# Designing a minibinder for a cyanobacterial tetratricopeptide repeat protein

The target is a tetratricopeptide repeat protein from Cyanophyceae, possibly just one domain of it. Its site is a largely helical surface that mixes hydrophobic and charged side chains and includes an exposed loop.

Target sequence: MTRQAFEKEAEAASLIAETLDAEPTRSVLHCSAASLAIESGEFQTAERLIAITLSGNPRPEIAEELKDLFIQINLNQYLKRQGIDLDINELRELVNQ

Starting binder, 68 residues: SSRRLRAKNGKVIDKRTFDALIDPLEEAFRRVARSLGDPEAERRVQAAFQEEIEELRELFARAFERAQ

Folding the sequences together gives this model.
Amino acid sequence: MTRQAFEKEAEAASLIAETLDAEPTRSVLHCSAASLAIESGEFQTAERLIAITLSGNPRPEIAEELKDLFIQINLNQYLKRQGIDLDINELRELVNQ
Amino acid sequence: SSRRLRAKNGKVIDKRTFDALIDPLEEAFRRVARSLGDPEAERRVQAAFQEEIEELRELFARAFERAQ
């Protein structure tokens, strides 16, 4: 189910990827596709969708969400590979107390 | 002074471990930006992440200060 939704969203995003002035639709579609890619375990695809969106002119709120997704994908995986049971959100909560 | 955090599984982590993660993260940003195949798109993506990297370094520093 999530994979079918991901494939439809990725196809829609690819059709608009080169149309940089089609905001906010372009950014929303790529952000949705990136989120679904992450849910499907397609991390390389998610990273590429994030980069495609950031190469254009996304709204600031979407840009920040995409940058956070990229960091979550990469940093949490690196921590897990080091045997560290701590994620970036727990670190942020510690700082904000 | 060197500070330490304790993960849920009891592993003790120092700030150097987190600082060492910045380099591979920057490499991931550069790799994905370069994969776009367009030097202008690459520069825009790298610029978008530059400030985020600086904010992440500050987050690590503050987190280890509070872990005492």

All structures and outcomes here are computed, and none has been confirmed by experiment. Each design is built on and compared with the reference, the best binder so far. Target residues are marked as such, and all others belong to the binder.

## Design 1: V12L/P24S

Is V12L/P24S predicted to be better, worse or a tie?

Result: Better, and it becomes the reference.

Position 12, in the second strand, has no steady contact before or after. In the first helix, P24 packs on target Y78, which serine only grazes. Elsewhere, E52 gains a salt bridge to target R92. Removing proline may steady the helix, though neither substitution is tested alone.

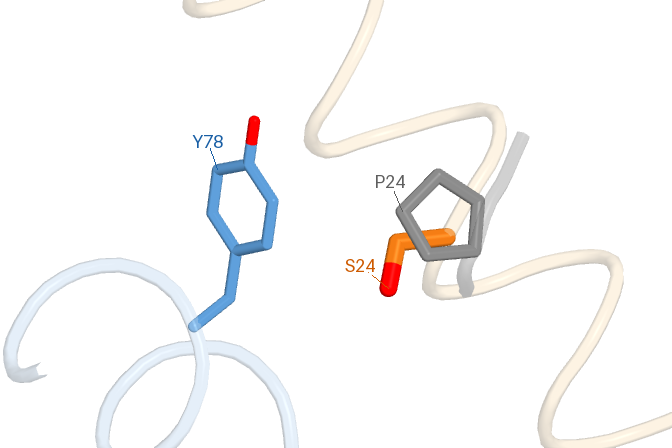
P24S beside target Y78, with the old side chain gray, the new one orange and target residues blue. Each close-up shows one of several predicted models, with close polar atoms joined by dashes; the text counts only contacts that most of the models share.

## Design 2: A48L/R66K

Is A48L/R66K tolerated without loss of predicted affinity?

Result: No, modelled affinity falls.

Both lie in the second helix. A48 hardly reaches target K67, whereas leucine packs on target L54. Lysine keeps R66's hydrogen bonds to the backbone of target V95 and Q97. The cost may lie with R44, which loses contacts with target S55, G56 and N57.

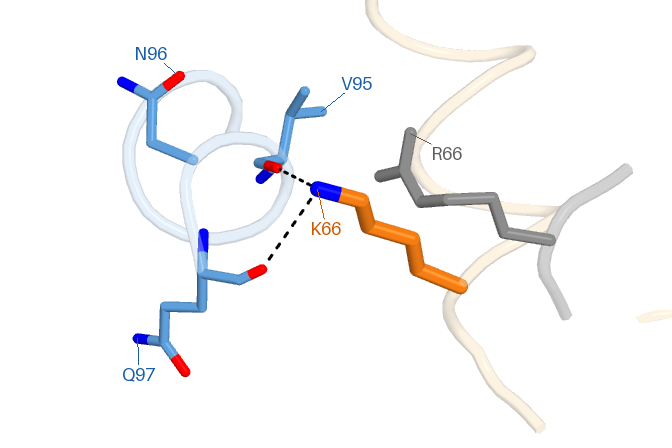
R66K with target V95, N96 and Q97.

## Design 3: L21A/L25I/R66K

Does L21A/L25I/R66K improve predicted recognition of the target?

Result: No, computed recognition is about the same, so the reference stays.

Shortening L21 in the first helix loses target L75 but keeps Y78. Isoleucine at 25 picks up target L75 while giving up F70, perhaps compensating. K66 keeps only the hydrogen bond to target V95.

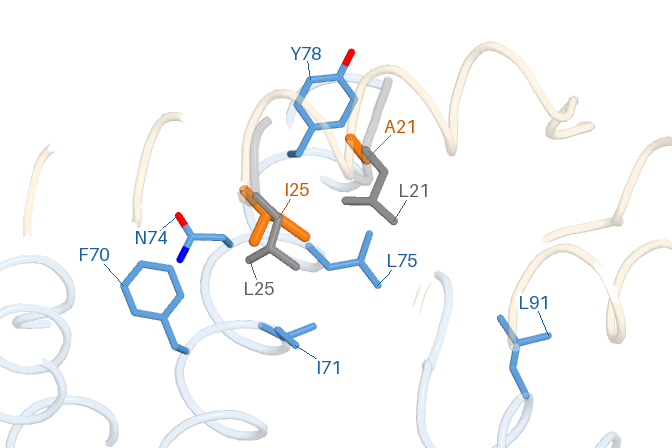
L25I and L21A with target F70, I71, N74, L75, Y78 and L91.

## Design 4: K8R/L36F/A63D

Gain, loss or no change from K8R/L36F/A63D?

Result: A large predicted loss.

In the reference, K8 in the loop between the strands grazes target E93, L36 packs on target A51, and A63 on target V95. The variant cannot be placed reliably, so its contacts are unknown. A bulky ring at 36 or a charge against hydrophobic surface at 63 could be responsible.

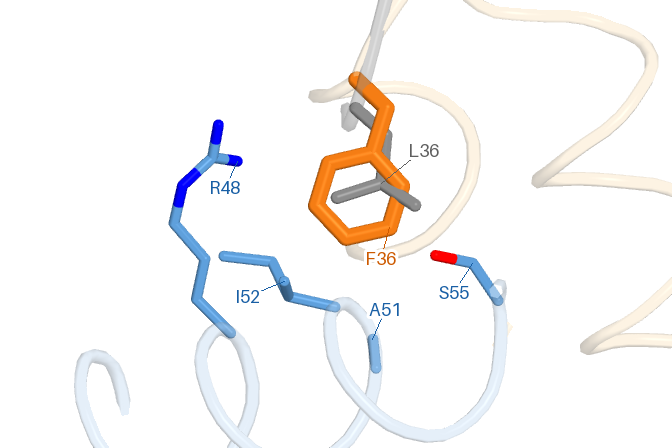
L36F with target R48, A51, I52 and S55.

## Design 5: R6E/F29G/V32T

Which tag fits the prediction for R6E/F29G/V32T: better, worse or tie?

Result: Better, so these substitutions carry forward.

R6E gives up a faint first-strand contact with target L94. In the first helix, F29G nearly abandons target F70, and V32T keeps only target E47. Meanwhile, A7 and K8 settle onto target D85, with K8 making a backbone-to-backbone hydrogen bond. Smaller side chains may let the binder reseat and engage this loop.

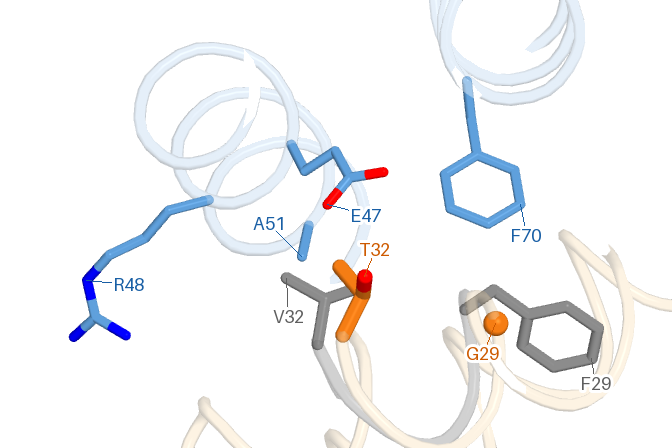
V32T and F29G with target E47, R48, A51 and F70.

## Design 6: K8R/L25M/A41F

Does predicted affinity survive K8R/L25M/A41F?

Result: No, it declines.

Arginine keeps K8's contacts and adds a salt bridge to target D87. Methionine at 25 adds target I71 to N74. In the second helix, A41 merely brushes target S55, while phenylalanine packs on it and on target L20. These added contacts do not explain the decline.

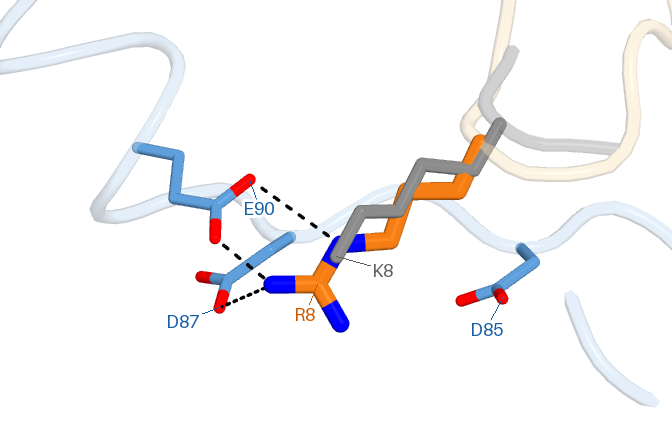
K8R with target D85, D87 and E90.

## Design 7: S35A/R62L/R66K

Is the target expected to be recognized better with S35A/R62L/R66K?

Result: No, predicted recognition is essentially unaffected.

S35A loses a backbone hydrogen bond to target R48. Leucine packs on target V95 just as R62 does, and R66K trades packing there for a hydrogen bond to the backbone of target Q97. These helix-end positions appear forgiving, and the reference stays.

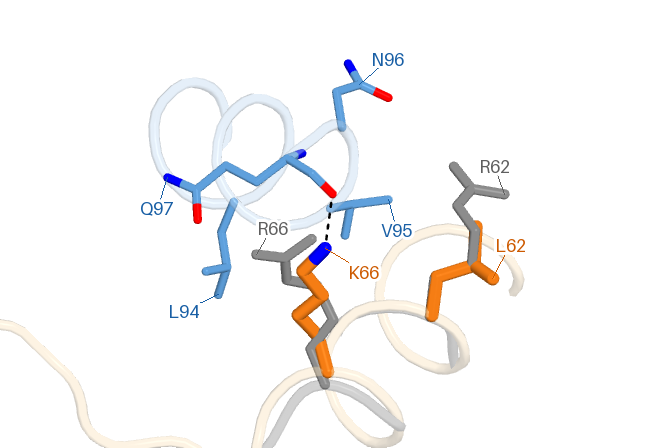
R66K and R62L with target L94, V95, N96 and Q97.

## Design 8: N9W/K11N/L21N

Does N9W/K11N/L21N bring a gain, a loss or no change?

Result: The prediction is a large loss.

N9 and K11 hydrogen-bond to the backbone of target G83 and Q82, respectively. Both bonds vanish, as does K8's backbone bond, and tryptophan lies on target L86 and L91 instead. Polar N21 also loses target L75. The new hydrophobic packing apparently cannot replace the loop's hydrogen bonds.

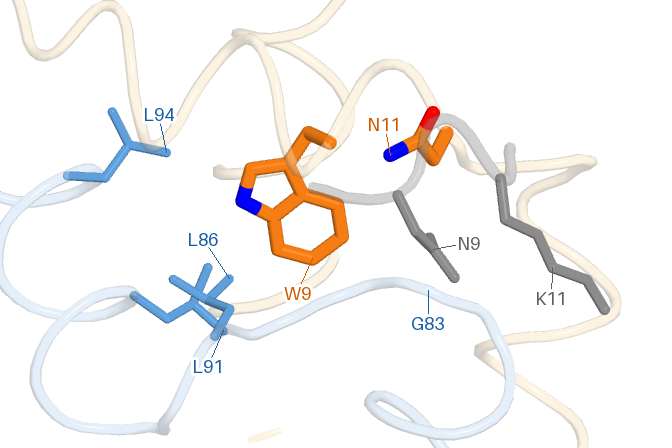
N9W and K11N with target G83, L86, L91 and L94, the old binder laid onto the new pose.

## Design 9: A7Y/A20V

Better, worse or a tie for A7Y/A20V?

Result: Far worse, as modelled.

A7 rests on target D85. Tyrosine instead packs on target L86 and hydrogen-bonds to target D87 and E90, while K8 and N9 lose their hydrogen bonds to the target loop. A20V drops a marginal contact with target Y78. The large ring plausibly pushes the two loops out of register.

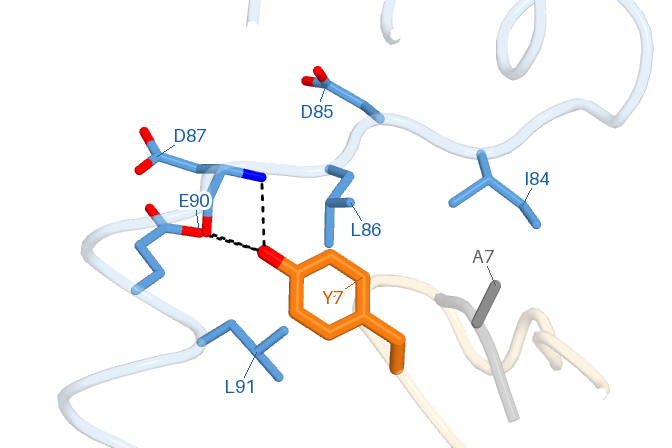
A7Y with target I84, D85, L86, D87, E90 and L91.

## Design 10: A28L/R44Q/A63S

Can the binder take A28L/R44Q/A63S without losing predicted affinity?

Result: No, computed affinity drops.

Leucine meets target F70 and N74 as A28 does, and serine keeps A63's contact with target L91. Glutamine extends R44's hydrogen bonding from the backbone of target S55 to L54 and G56 too. F60 loses target L86, but the contacts offer no clear cause.

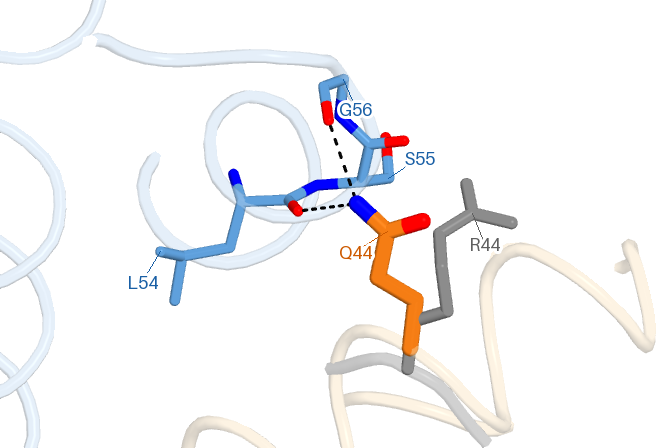
R44Q with target L54, S55 and G56.

## Design 11: T17S/A28Y/R62E

Does T17S/A28Y/R62E confer better recognition in the prediction?

Result: No, modelled recognition worsens sharply.

Position 17 stays marginal beside target Y78, and glutamate keeps R62's packing on target V95. Tyrosine at 28 retains target F70 and N74 and hydrogen-bonds to target E47, which T32 no longer touches. Crowding at 28 is a possible cause, since leucine there also accompanies a decline.

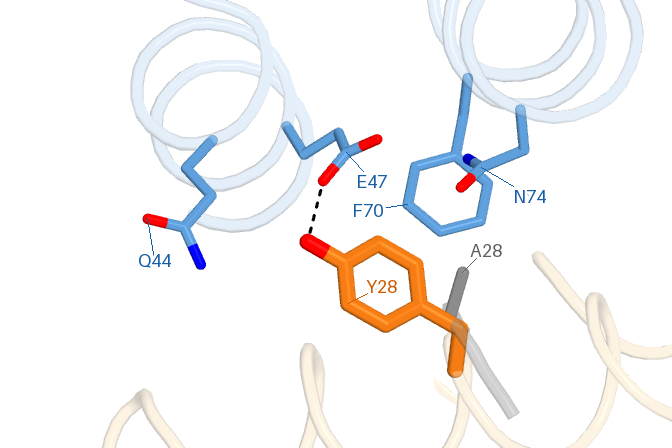
A28Y with target Q44, E47, F70 and N74.

## Design 12: N9H/T32H/F49Y

What follows from N9H/T32H/F49Y: gain, loss or no change?

Result: A large computed loss.

Histidine at 9 loses the hydrogen bond to target G83, and A7 and K8 leave target D85. H32 still meets target E47. Tyrosine keeps F49's contacts with target I50, L54 and F70 but brings a hydroxyl to this hydrophobic patch. Either that or the loosened loop could be costly.

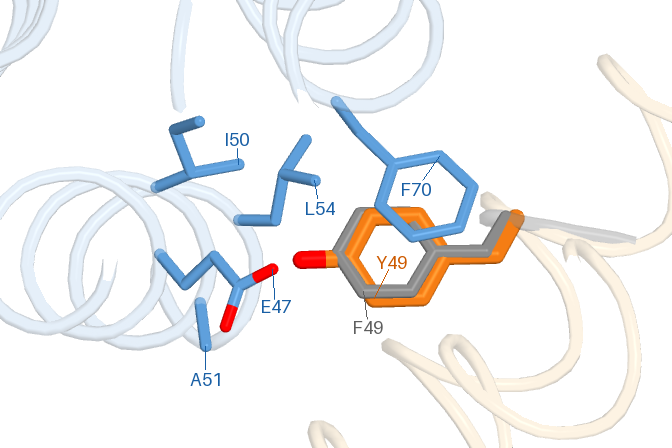
F49Y with target E47, I50, A51, L54 and F70.

## Design 13: K8N/A28Y/E52K

Should K8N/A28Y/E52K be tagged better, worse or tie?

Result: It is predicted to be far worse.

Asparagine keeps K8's backbone bond but loses the salt bridge to target E90. Y28 again reaches target E47. E52 sits near the like charges of target E64 and D68, and lysine forms salt bridges with both. That attractive swap does not rescue the design, perhaps because of the lost charge at 8 or the bulk at 28.

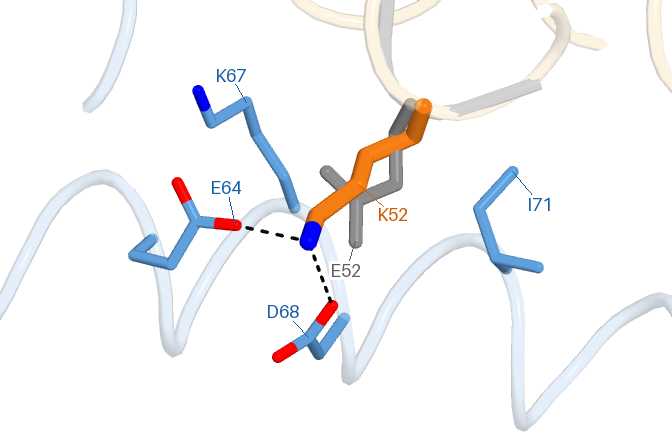
E52K with target E64, K67, D68 and I71.

## Design 14: R31P/L59K/F60W

Is R31P/L59K/F60W tolerated with predicted affinity intact?

Result: No, affinity is expected to fall.

Proline removes R31's faint contact with target N74 and may distort the first helix. L59 packs on target L91, R92 and V95, whereas lysine only skims V95. F60W gives up target L86 and I88, keeping L91 and adding V95. Weaker hydrophobic packing is a likely contributor, and K8 also leaves target D85.

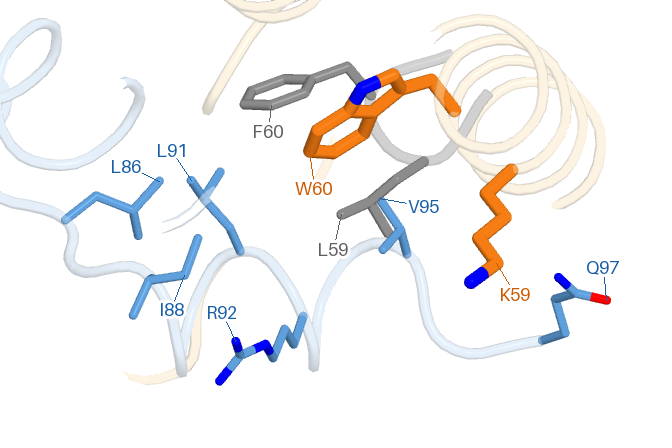
F60W and L59K with target L86, I88, L91, R92, V95 and Q97.

## Design 15: L25I/A48L/F49L

Does L25I/A48L/F49L enhance predicted recognition?

Result: Yes, modelled recognition improves, making this the reference.

I25 adds target L75 to N74. A48L moves from target K67 to L54, while F49L keeps target L54 and F70 but releases I50. K8 gains a salt bridge to target D87. A48L is also in the weaker design 2, so its value may depend on context, such as a smaller neighbor at 49.

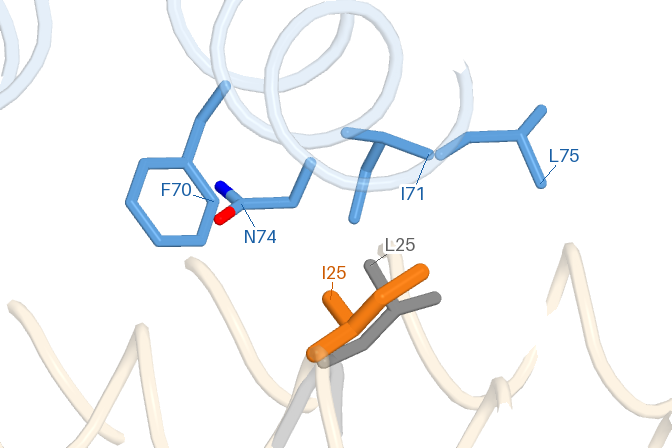
L25I with target F70, I71, N74 and L75.

## Design 16: K8R/K15E/I53L

Gain, loss or no change with K8R/K15E/I53L?

Result: Essentially no predicted change, so the reference stays.

Arginine reproduces K8's contacts, and position 15 has no steady contact with either charge. Leucine packs on target I71, which I53 only brushes, but L56 and L59 lose target I88. These shifts may cancel.

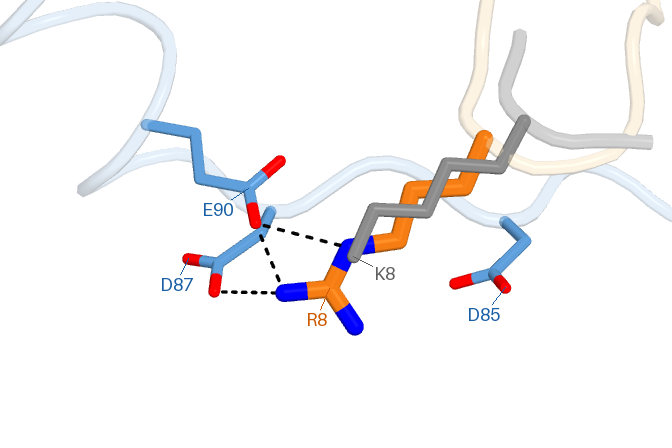
K8R with target D85, D87 and E90.

## The final binder

Design 15 is the best overall and carries R6E/V12L/P24S/L25I/F29G/V32T/A48L/F49L. It is predicted to be far better than the start, with a confidently modelled interface.

Final sequence: SSRRLEAKNGKLIDKRTFDALIDSIEEAGRRTARSLGDPEAERRVQALLQEEIEELRELFARAFERAQ

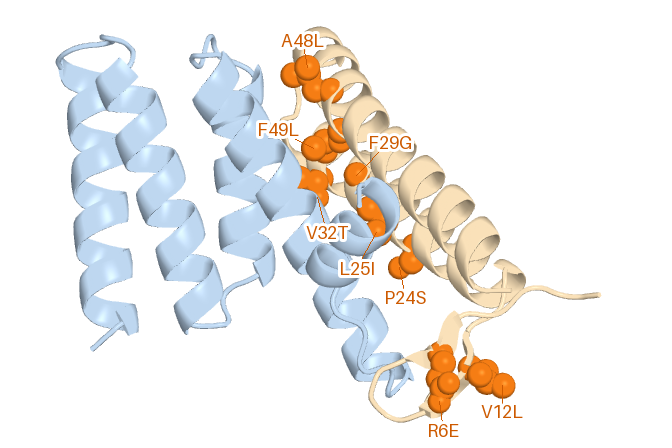
The final complex, with the target pale blue, the binder pale orange and side chains that differ from the start as orange spheres.

## What this target wants

Substitutions come in groups, so preferences at single positions remain inferences. The predictions favor a close fit along the target loop: small A7, a positive side chain at 8 near target D87 and E90, and N9 and K11 hydrogen-bonding to the backbone of target G83 and Q82.

On the helices, they favor hydrophobic side chains of moderate size: L21 and I25 against target L75, L36 against target A51 and I52, and V45, L48 and L49 around target L54. L59, F60 and A63 cover the patch formed by target I88, L91 and V95. Small residues suit 28, 29 and 32, while 62 and 66 allow some variation.

The predictions argue against bulk at 7, 9 and 28, and against charges at 59 and 63. Extra contacts offer little promise if they disturb the pairing of the loops.